The target is a SUF system NifU family Fe-S cluster assembly protein.

Target sequence: MDDFYREIILEHYKHPANRGSIPDATISHEEDNPLCGDRIRIDLLVKAEVVQDVKFSGQGCAISQASADMLTEEIKGKTLDEVRKLDKQFILIRVCN

Starting minibinder sequence: QSELSLFEAMRLFFHRKAFEPLAEDILAEGGEPTHESLAEAFRRFVRNNGLEELASDPGMREWFSDELTDEAADLFLEEQ

This is the structural model for those sequences.
Amino acid sequence: MDDFYREIILEHYKHPANRGSIPDATISHEEDNPLCGDRIRIDLLVKAEVVQDVKFSGQGCAISQASADMLTEEIKGKTLDEVRKLDKQFILIRVCN
Amino acid sequence: QSELSLFEAMRLFFHRKAFEPLAEDILAEGGEPTHESLAEAFRRFVRNNGLEELASDPGMREWFSDELTDEAADLFLEEQ
């Protein structure tokens, strides 16, 4: 049937573009999912209002890891204004502080 | 101002990236993207792609619940 999206998810899980960490990142945030033990960290390197690099790390199931990779791919290279405009639910660059 | 957890941001992004092509498919078939049609399309999409098997724990499977699917569909339609 339509298994194509499953393969997209698995590709992001097995061969992520943005897994890793950024020493001296401009913005870093780590969060545990209290219901399951998944843990994701995101690091952003911001220069001149542009997300120049972004990495995620941690542990989780294929859905959470692939979602982190797809999200980081989406915001890499965008200005902070562009990230804010993706929608009001994308406030990752302003983490809870 | 309202702040989302990282997992909530990831979830809403995941739903939006699925809803975009699903809405396009609905329009191409002569329908209209509505709360009900998007939610039904998403449930079929999850089933057809076996996504619940990839979400290996109960916390991640909540992303596919009717409640969170309906919430994400409402947000998507507000942004159209």

Every structure and outcome here is a computed prediction about the interface, not a laboratory measurement.

## Mutant 1: position 17

What happens when K17→M is made in helix 1 of the starting binder?

The mutant is predicted to bind worse, so the starting design remains the baseline. K17 only grazes target E74, but with methionine there the binder cannot be placed reliably. Losing a positive charge near E74 may matter, though there are no dependable new contacts to compare.

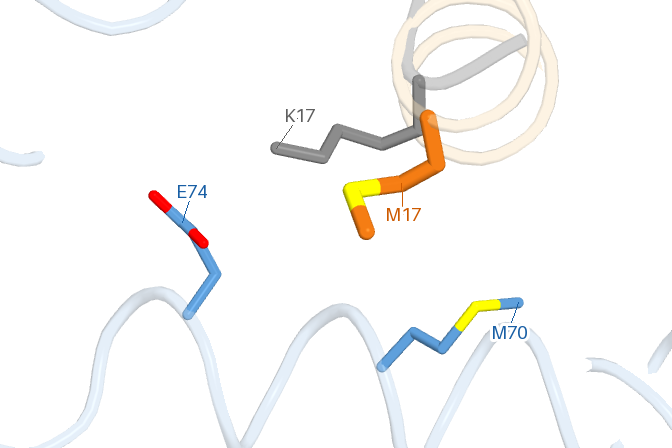
K17→M near target M70 and E74, with the old side chain in gray, the new one in orange and target residues in blue. Only one of the repeated predictions is pictured each time, with dashes for its possible hydrogen bonds; only those that persist from model to model count as bonds in the text.

## Mutant 2: positions 45 and 70

How does the binder fare with F45→M/D70→S, in helices 2 and 4?

The pair is predicted to boost binding and joins the baseline. Methionine rests against target Y5, as phenylalanine did, while binder F14 and A18 gain contacts with that tyrosine. A flexible side chain may leave Y5 more room to settle. Binder position 70 has no consistent target contact before or after, but neither replacement is tested alone.

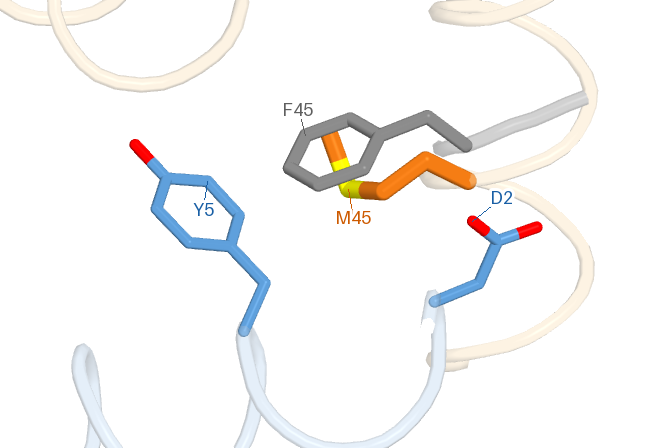
F45→M with target D2 and Y5.

## Mutant 3: position 13

What does F13→I, in the binder's first helix, do?

This mutant is predicted to bind better and becomes the baseline. Isoleucine keeps the ring's contacts with target M70, L71 and E74 and adds S67. The binder shifts, bringing its A9 against target L71 and its K17 against target M70, while its F14 trades target Y5 for F4. The smaller, branched side chain probably fits this helical surface more closely.

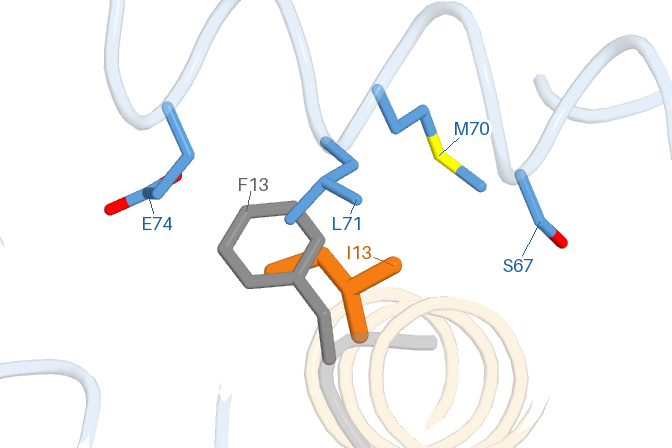
F13→I with target S67, M70, L71 and E74.

## Mutant 4: position 17

What follows from K17→P in the same binder helix?

It is predicted to diminish binding sharply, and the baseline stands. Here K17 lies against target F4 and M70 and forms a salt bridge with E74, whereas proline contacts only target Y5. Loss of the charge pair is a likely cause, and proline may also distort the helix because it cannot donate a backbone hydrogen bond.

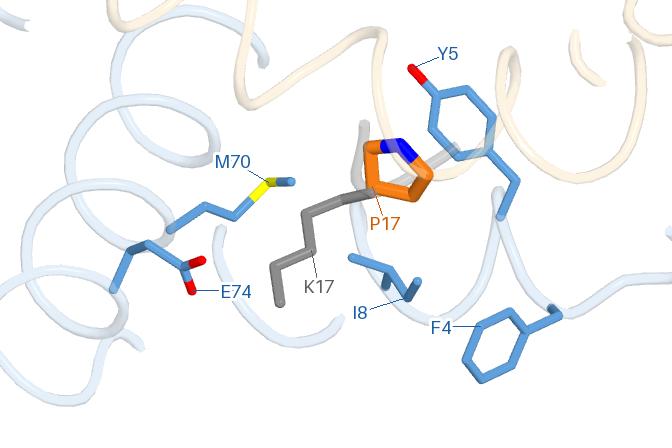
K17→P with target F4, Y5, I8, M70 and E74.

## Mutant 5: positions 4 and 17

How does L4→S/K17→E, in the binder's opening loop and helix 1, compare with the baseline?

The mutant is predicted to bind far worse and is set aside. Leucine sits against target I91, L92 and I93, while serine merely brushes target E31. Glutamate still contacts target M70 but loses the salt bridge to E74, which it may repel. Either the lost hydrophobic packing or the reversed charge could be responsible, or both.

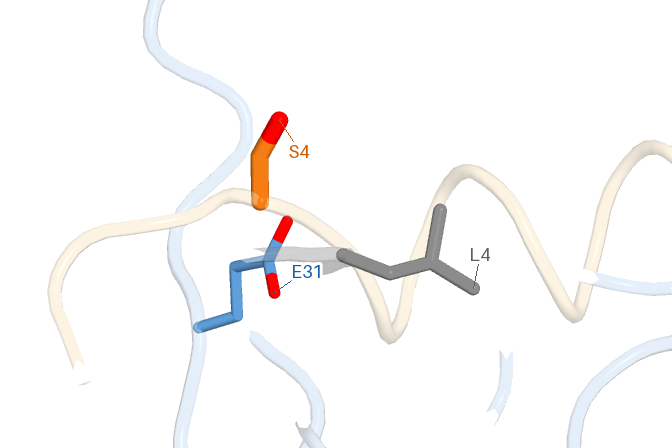
L4→S near target E31, with the old binder laid onto the new pose.

## Mutant 6: positions 49 and 60

What is the effect of N49→Q/M60→A in binder helices 2 and 3?

Together they are predicted to boost binding, and both enter the baseline. Asparagine simply leans on target Y5. Glutamine contacts target D3 and hydrogen bonds to the backbone of Y5 and R6, and its own backbone also bonds to R6. Alanine keeps methionine's contact with target I63 but gives up C61. Glutamine's longer reach plausibly helps, though the two effects cannot be separated.

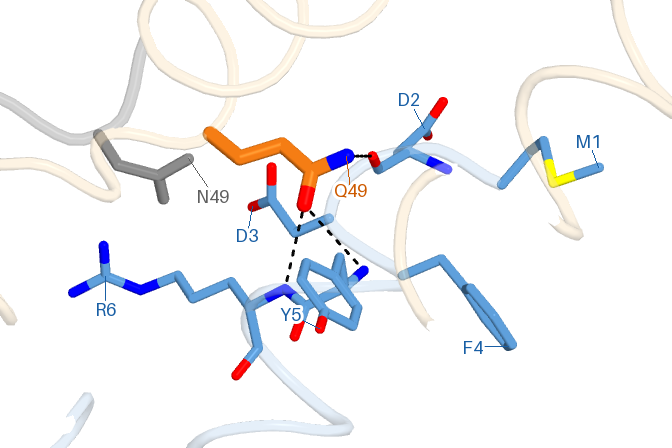
N49→Q with target residues M1 through R6.

## Mutant 7: position 48

Does N48→H, in binder helix 2, alter the prediction?

Predicted binding is about the same, so the baseline keeps N48. Asparagine skims target D3, and histidine skims M1 and D3. The position seems too peripheral for this exchange to matter much.

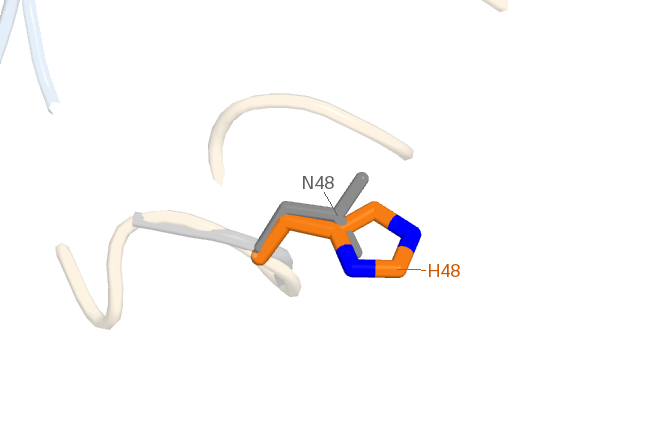
N48→H, with no target residue close enough to be drawn.

## Mutant 8: position 21

How does the binder respond to P21→L in helix 1?

It is predicted to bind far worse, and proline stays. Proline contacts target F4, while leucine reaches M1 and I8 as well. However, binder F14 and K17 lose their hold on target Y5, and binder F14 and A18 pick up target F4. The larger side chain may rearrange the target's N-terminal segment at a cost that outweighs the added packing.

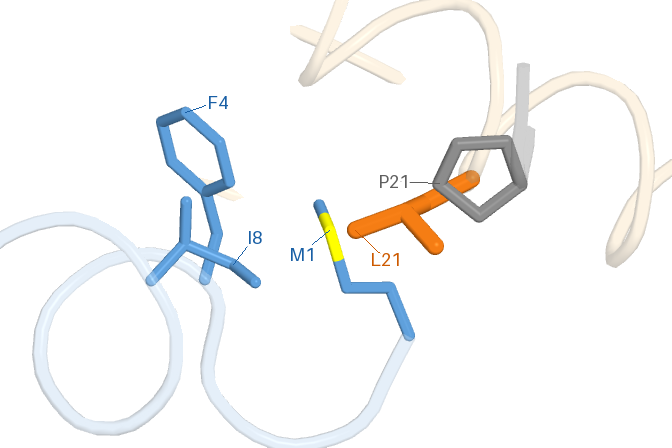
P21→L with target M1, F4 and I8.

## Mutant 9: positions 21 and 52

What about P21→L/E52→G, which also changes the binder loop after helix 2?

This pair is predicted to diminish binding greatly and is not kept. Leucine contacts target F4, as proline did, and binder position 52 makes no lasting contact in either form. Despite some new contacts elsewhere, two salt bridges disappear: binder K17 to target E74, and binder E53 to target R6. Those losses may contribute, but leucine is already costly without the glycine.

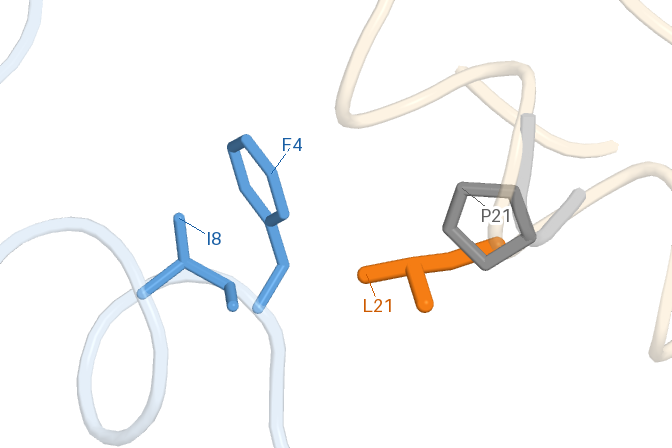
P21→L with target F4 and I8.

## Mutant 10: positions 21 and 66

Where does P21→L/D66→E, in binder helices 1 and 4, leave the design?

The mutant is predicted to bind worse, so the baseline holds. The binder shifts, leucine meets target M1 and I8 instead of F4, and binder F14 and K17 again let go of target Y5. Neither acid at binder position 66 steadily touches the target, so the contacts do not explain why the setback is milder than with leucine alone.

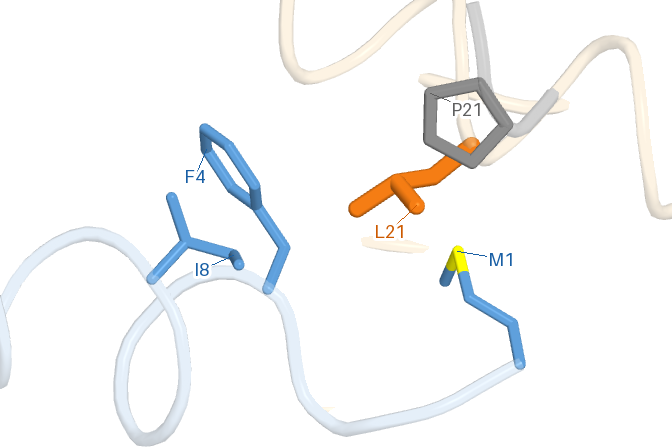
P21→L with target M1, F4 and I8.

## Mutant 11: position 45

What comes of M45→Y in binder helix 2?

The replacement is predicted to diminish binding substantially, and methionine is retained. Where methionine rests on target Y5, tyrosine contacts M1, D3 and F4 and hydrogen bonds to the backbone of F4 and Y5. Meanwhile, binder Q49 loses target D3 and its bond to the Y5 backbone, and binder K17 loses Y5 too. The bulky ring appears to make its contacts at the expense of existing ones.

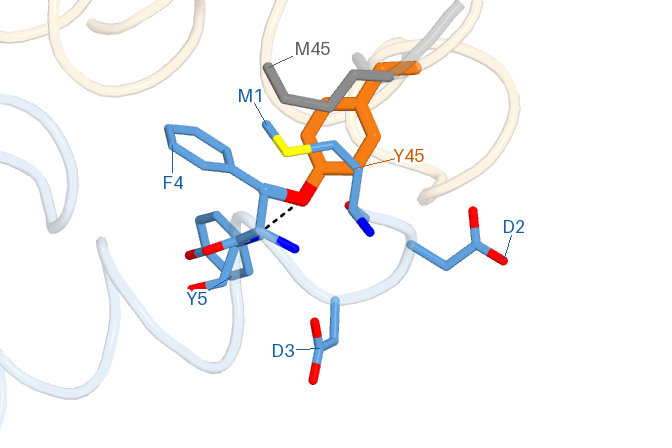
M45→Y with target residues M1 through Y5.

## Mutant 12: positions 51 and 60

How does L51→W/A60→W, in the loop after helix 2 and in helix 3, affect the binder?

It is predicted to bind worse, and neither replacement is carried forward. Binder W51 keeps leucine's contacts with target R6 and I9 and adds Y5 and I63. Binder W60 loses alanine's contact with target I63 and finds no stable substitute. Binder L54 and D57 also part from target I9 and C61, respectively, suggesting that one or both large rings disturb the local fit.

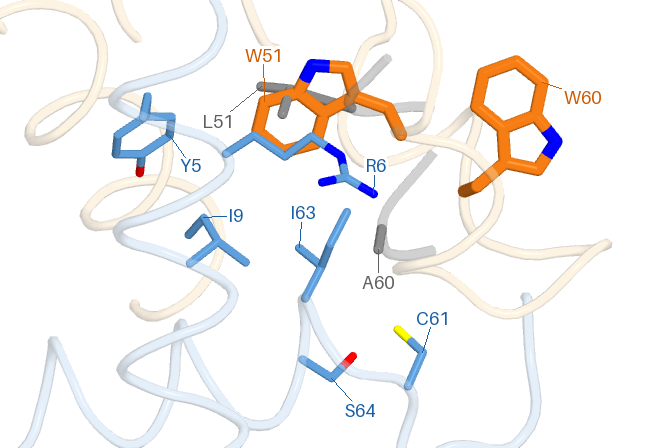
L51→W/A60→W with target Y5, R6, I9, C61, I63 and S64.

## Mutant 13: positions 2 and 51

What do two binder loop replacements, S2→Y/L51→V, do together?

They are predicted to diminish binding markedly, leaving the baseline unchanged. Serine only grazes target R94, whereas tyrosine lies against I27, L80 and I93. Valine, however, lacks leucine's contacts with target R6 and I9, and binder F14 and K17 lose target Y5. Valine may be too short for this spot, although the tyrosine could also share the blame.

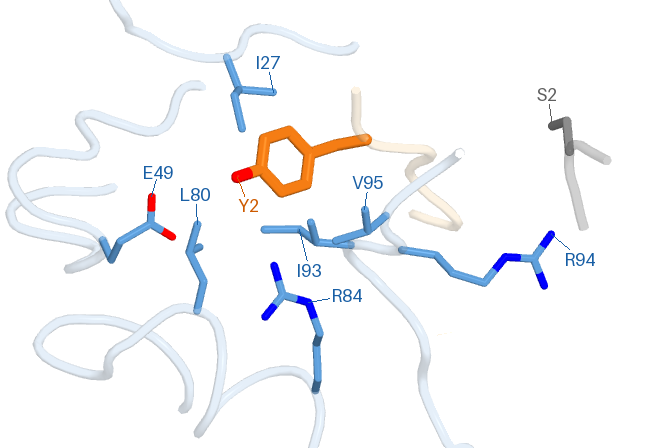
S2→Y near target residues including I27, L80, I93 and R94, with the old binder laid onto the new pose.

## Mutant 14: positions 45 and 64

How does M45→V/F64→Y, in binder helices 2 and 3, turn out?

This mutant is predicted to bind worse and is dropped. Valine keeps the contact with target Y5 and adds F4, and tyrosine settles against target I63, which phenylalanine hardly reaches. Yet binder L54, D57 and P58 lose target L10, C61 and C36, respectively. The local gains may loosen this stretch of the binder, but it is unclear which replacement is responsible.

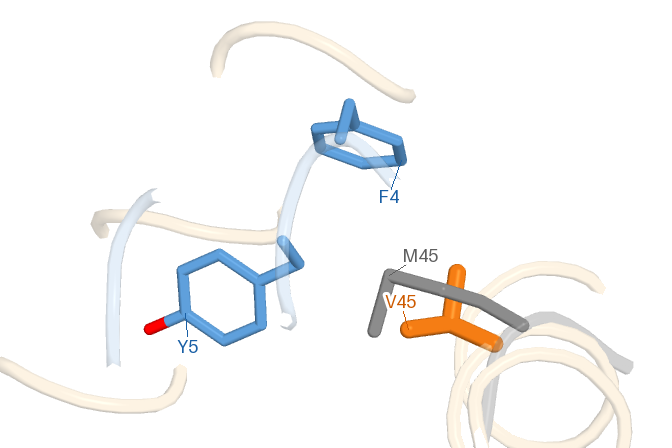
M45→V with target F4 and Y5.

## Mutant 15: positions 9 and 25

What results from A9→R/D25→A, both in binder helix 1?

The mutant is predicted to bind about as well as the baseline, which stays in place. Arginine preserves alanine's contact with target L71 and adds a salt bridge to D87. Binder position 25 has no regular contact either way. A surface salt bridge may gain little because water competes for both charges.

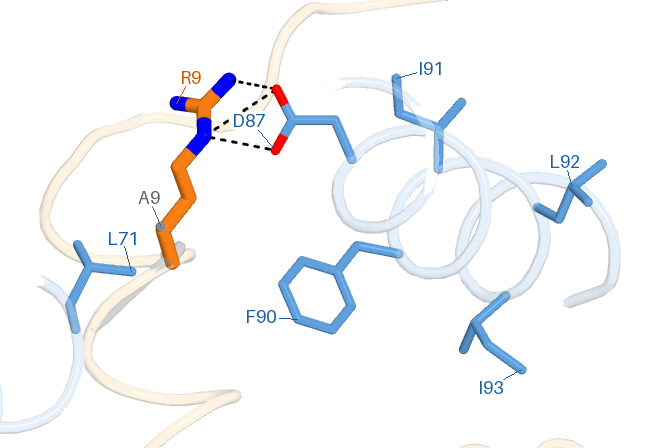
A9→R with target L71, D87 and F90 through I93.

## Mutant 16: positions 1 and 12

What does Q1→N/L12→F, at the binder's N-terminus and in helix 1, do?

Predicted binding is essentially unchanged, and the pair is not adopted. Binder position 1 has no persistent contact in either form. Leucine brushes target Q89, and phenylalanine brushes L86 and D87, so neither seems buried enough to make a difference.

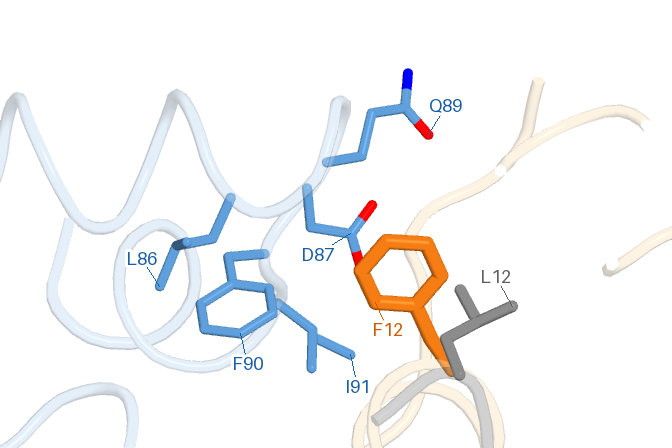
L12→F with target L86, D87, Q89, F90 and I91.

## The resulting design

The best design overall is mutant 6, which carries F13→I/F45→M/N49→Q/M60→A/D70→S. It is predicted to bind far better than the starting design, and its interface is modelled with confidence.

Final sequence: QSELSLFEAMRLIFHRKAFEPLAEDILAEGGEPTHESLAEAFRRMVRNQGLEELASDPGAREWFSDELTSEAADLFLEEQ

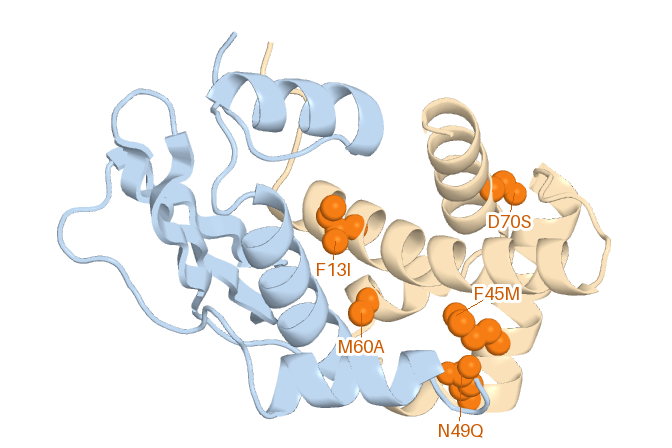
The whole final complex, with the target in pale blue, the binder in pale orange and side chains that differ from the start as orange spheres.

## What the target wants

The predictions favor a hydrophobic face on binder helix 1. Its L6, F7 and M10 gather around target I40, though none is varied here. At binder position 13, isoleucine is preferred to phenylalanine against target M70 and L71. At position 17, lysine supplies both packing and a charge to pair with target E74.

Around target Y5 and R6, the favored binder combines aromatic F14, flexible M45, hydrogen-bonding Q49, medium-sized hydrophobic L51 and acidic E53. Binder L54, A60 and W63 cover target I63. The gains involving binder M45, Q49 and A60 all come from paired replacements, so their individual shares are uncertain.

The predictions argue against removing the binder's lysine at 17, or placing leucine at 21 or tyrosine at 45. More tentatively, they disfavor serine at 4, valine at 45 or 51, and tryptophans at 51 and 60. Overall, they favor side chains that preserve the surrounding interactions over ones that add contacts while displacing others.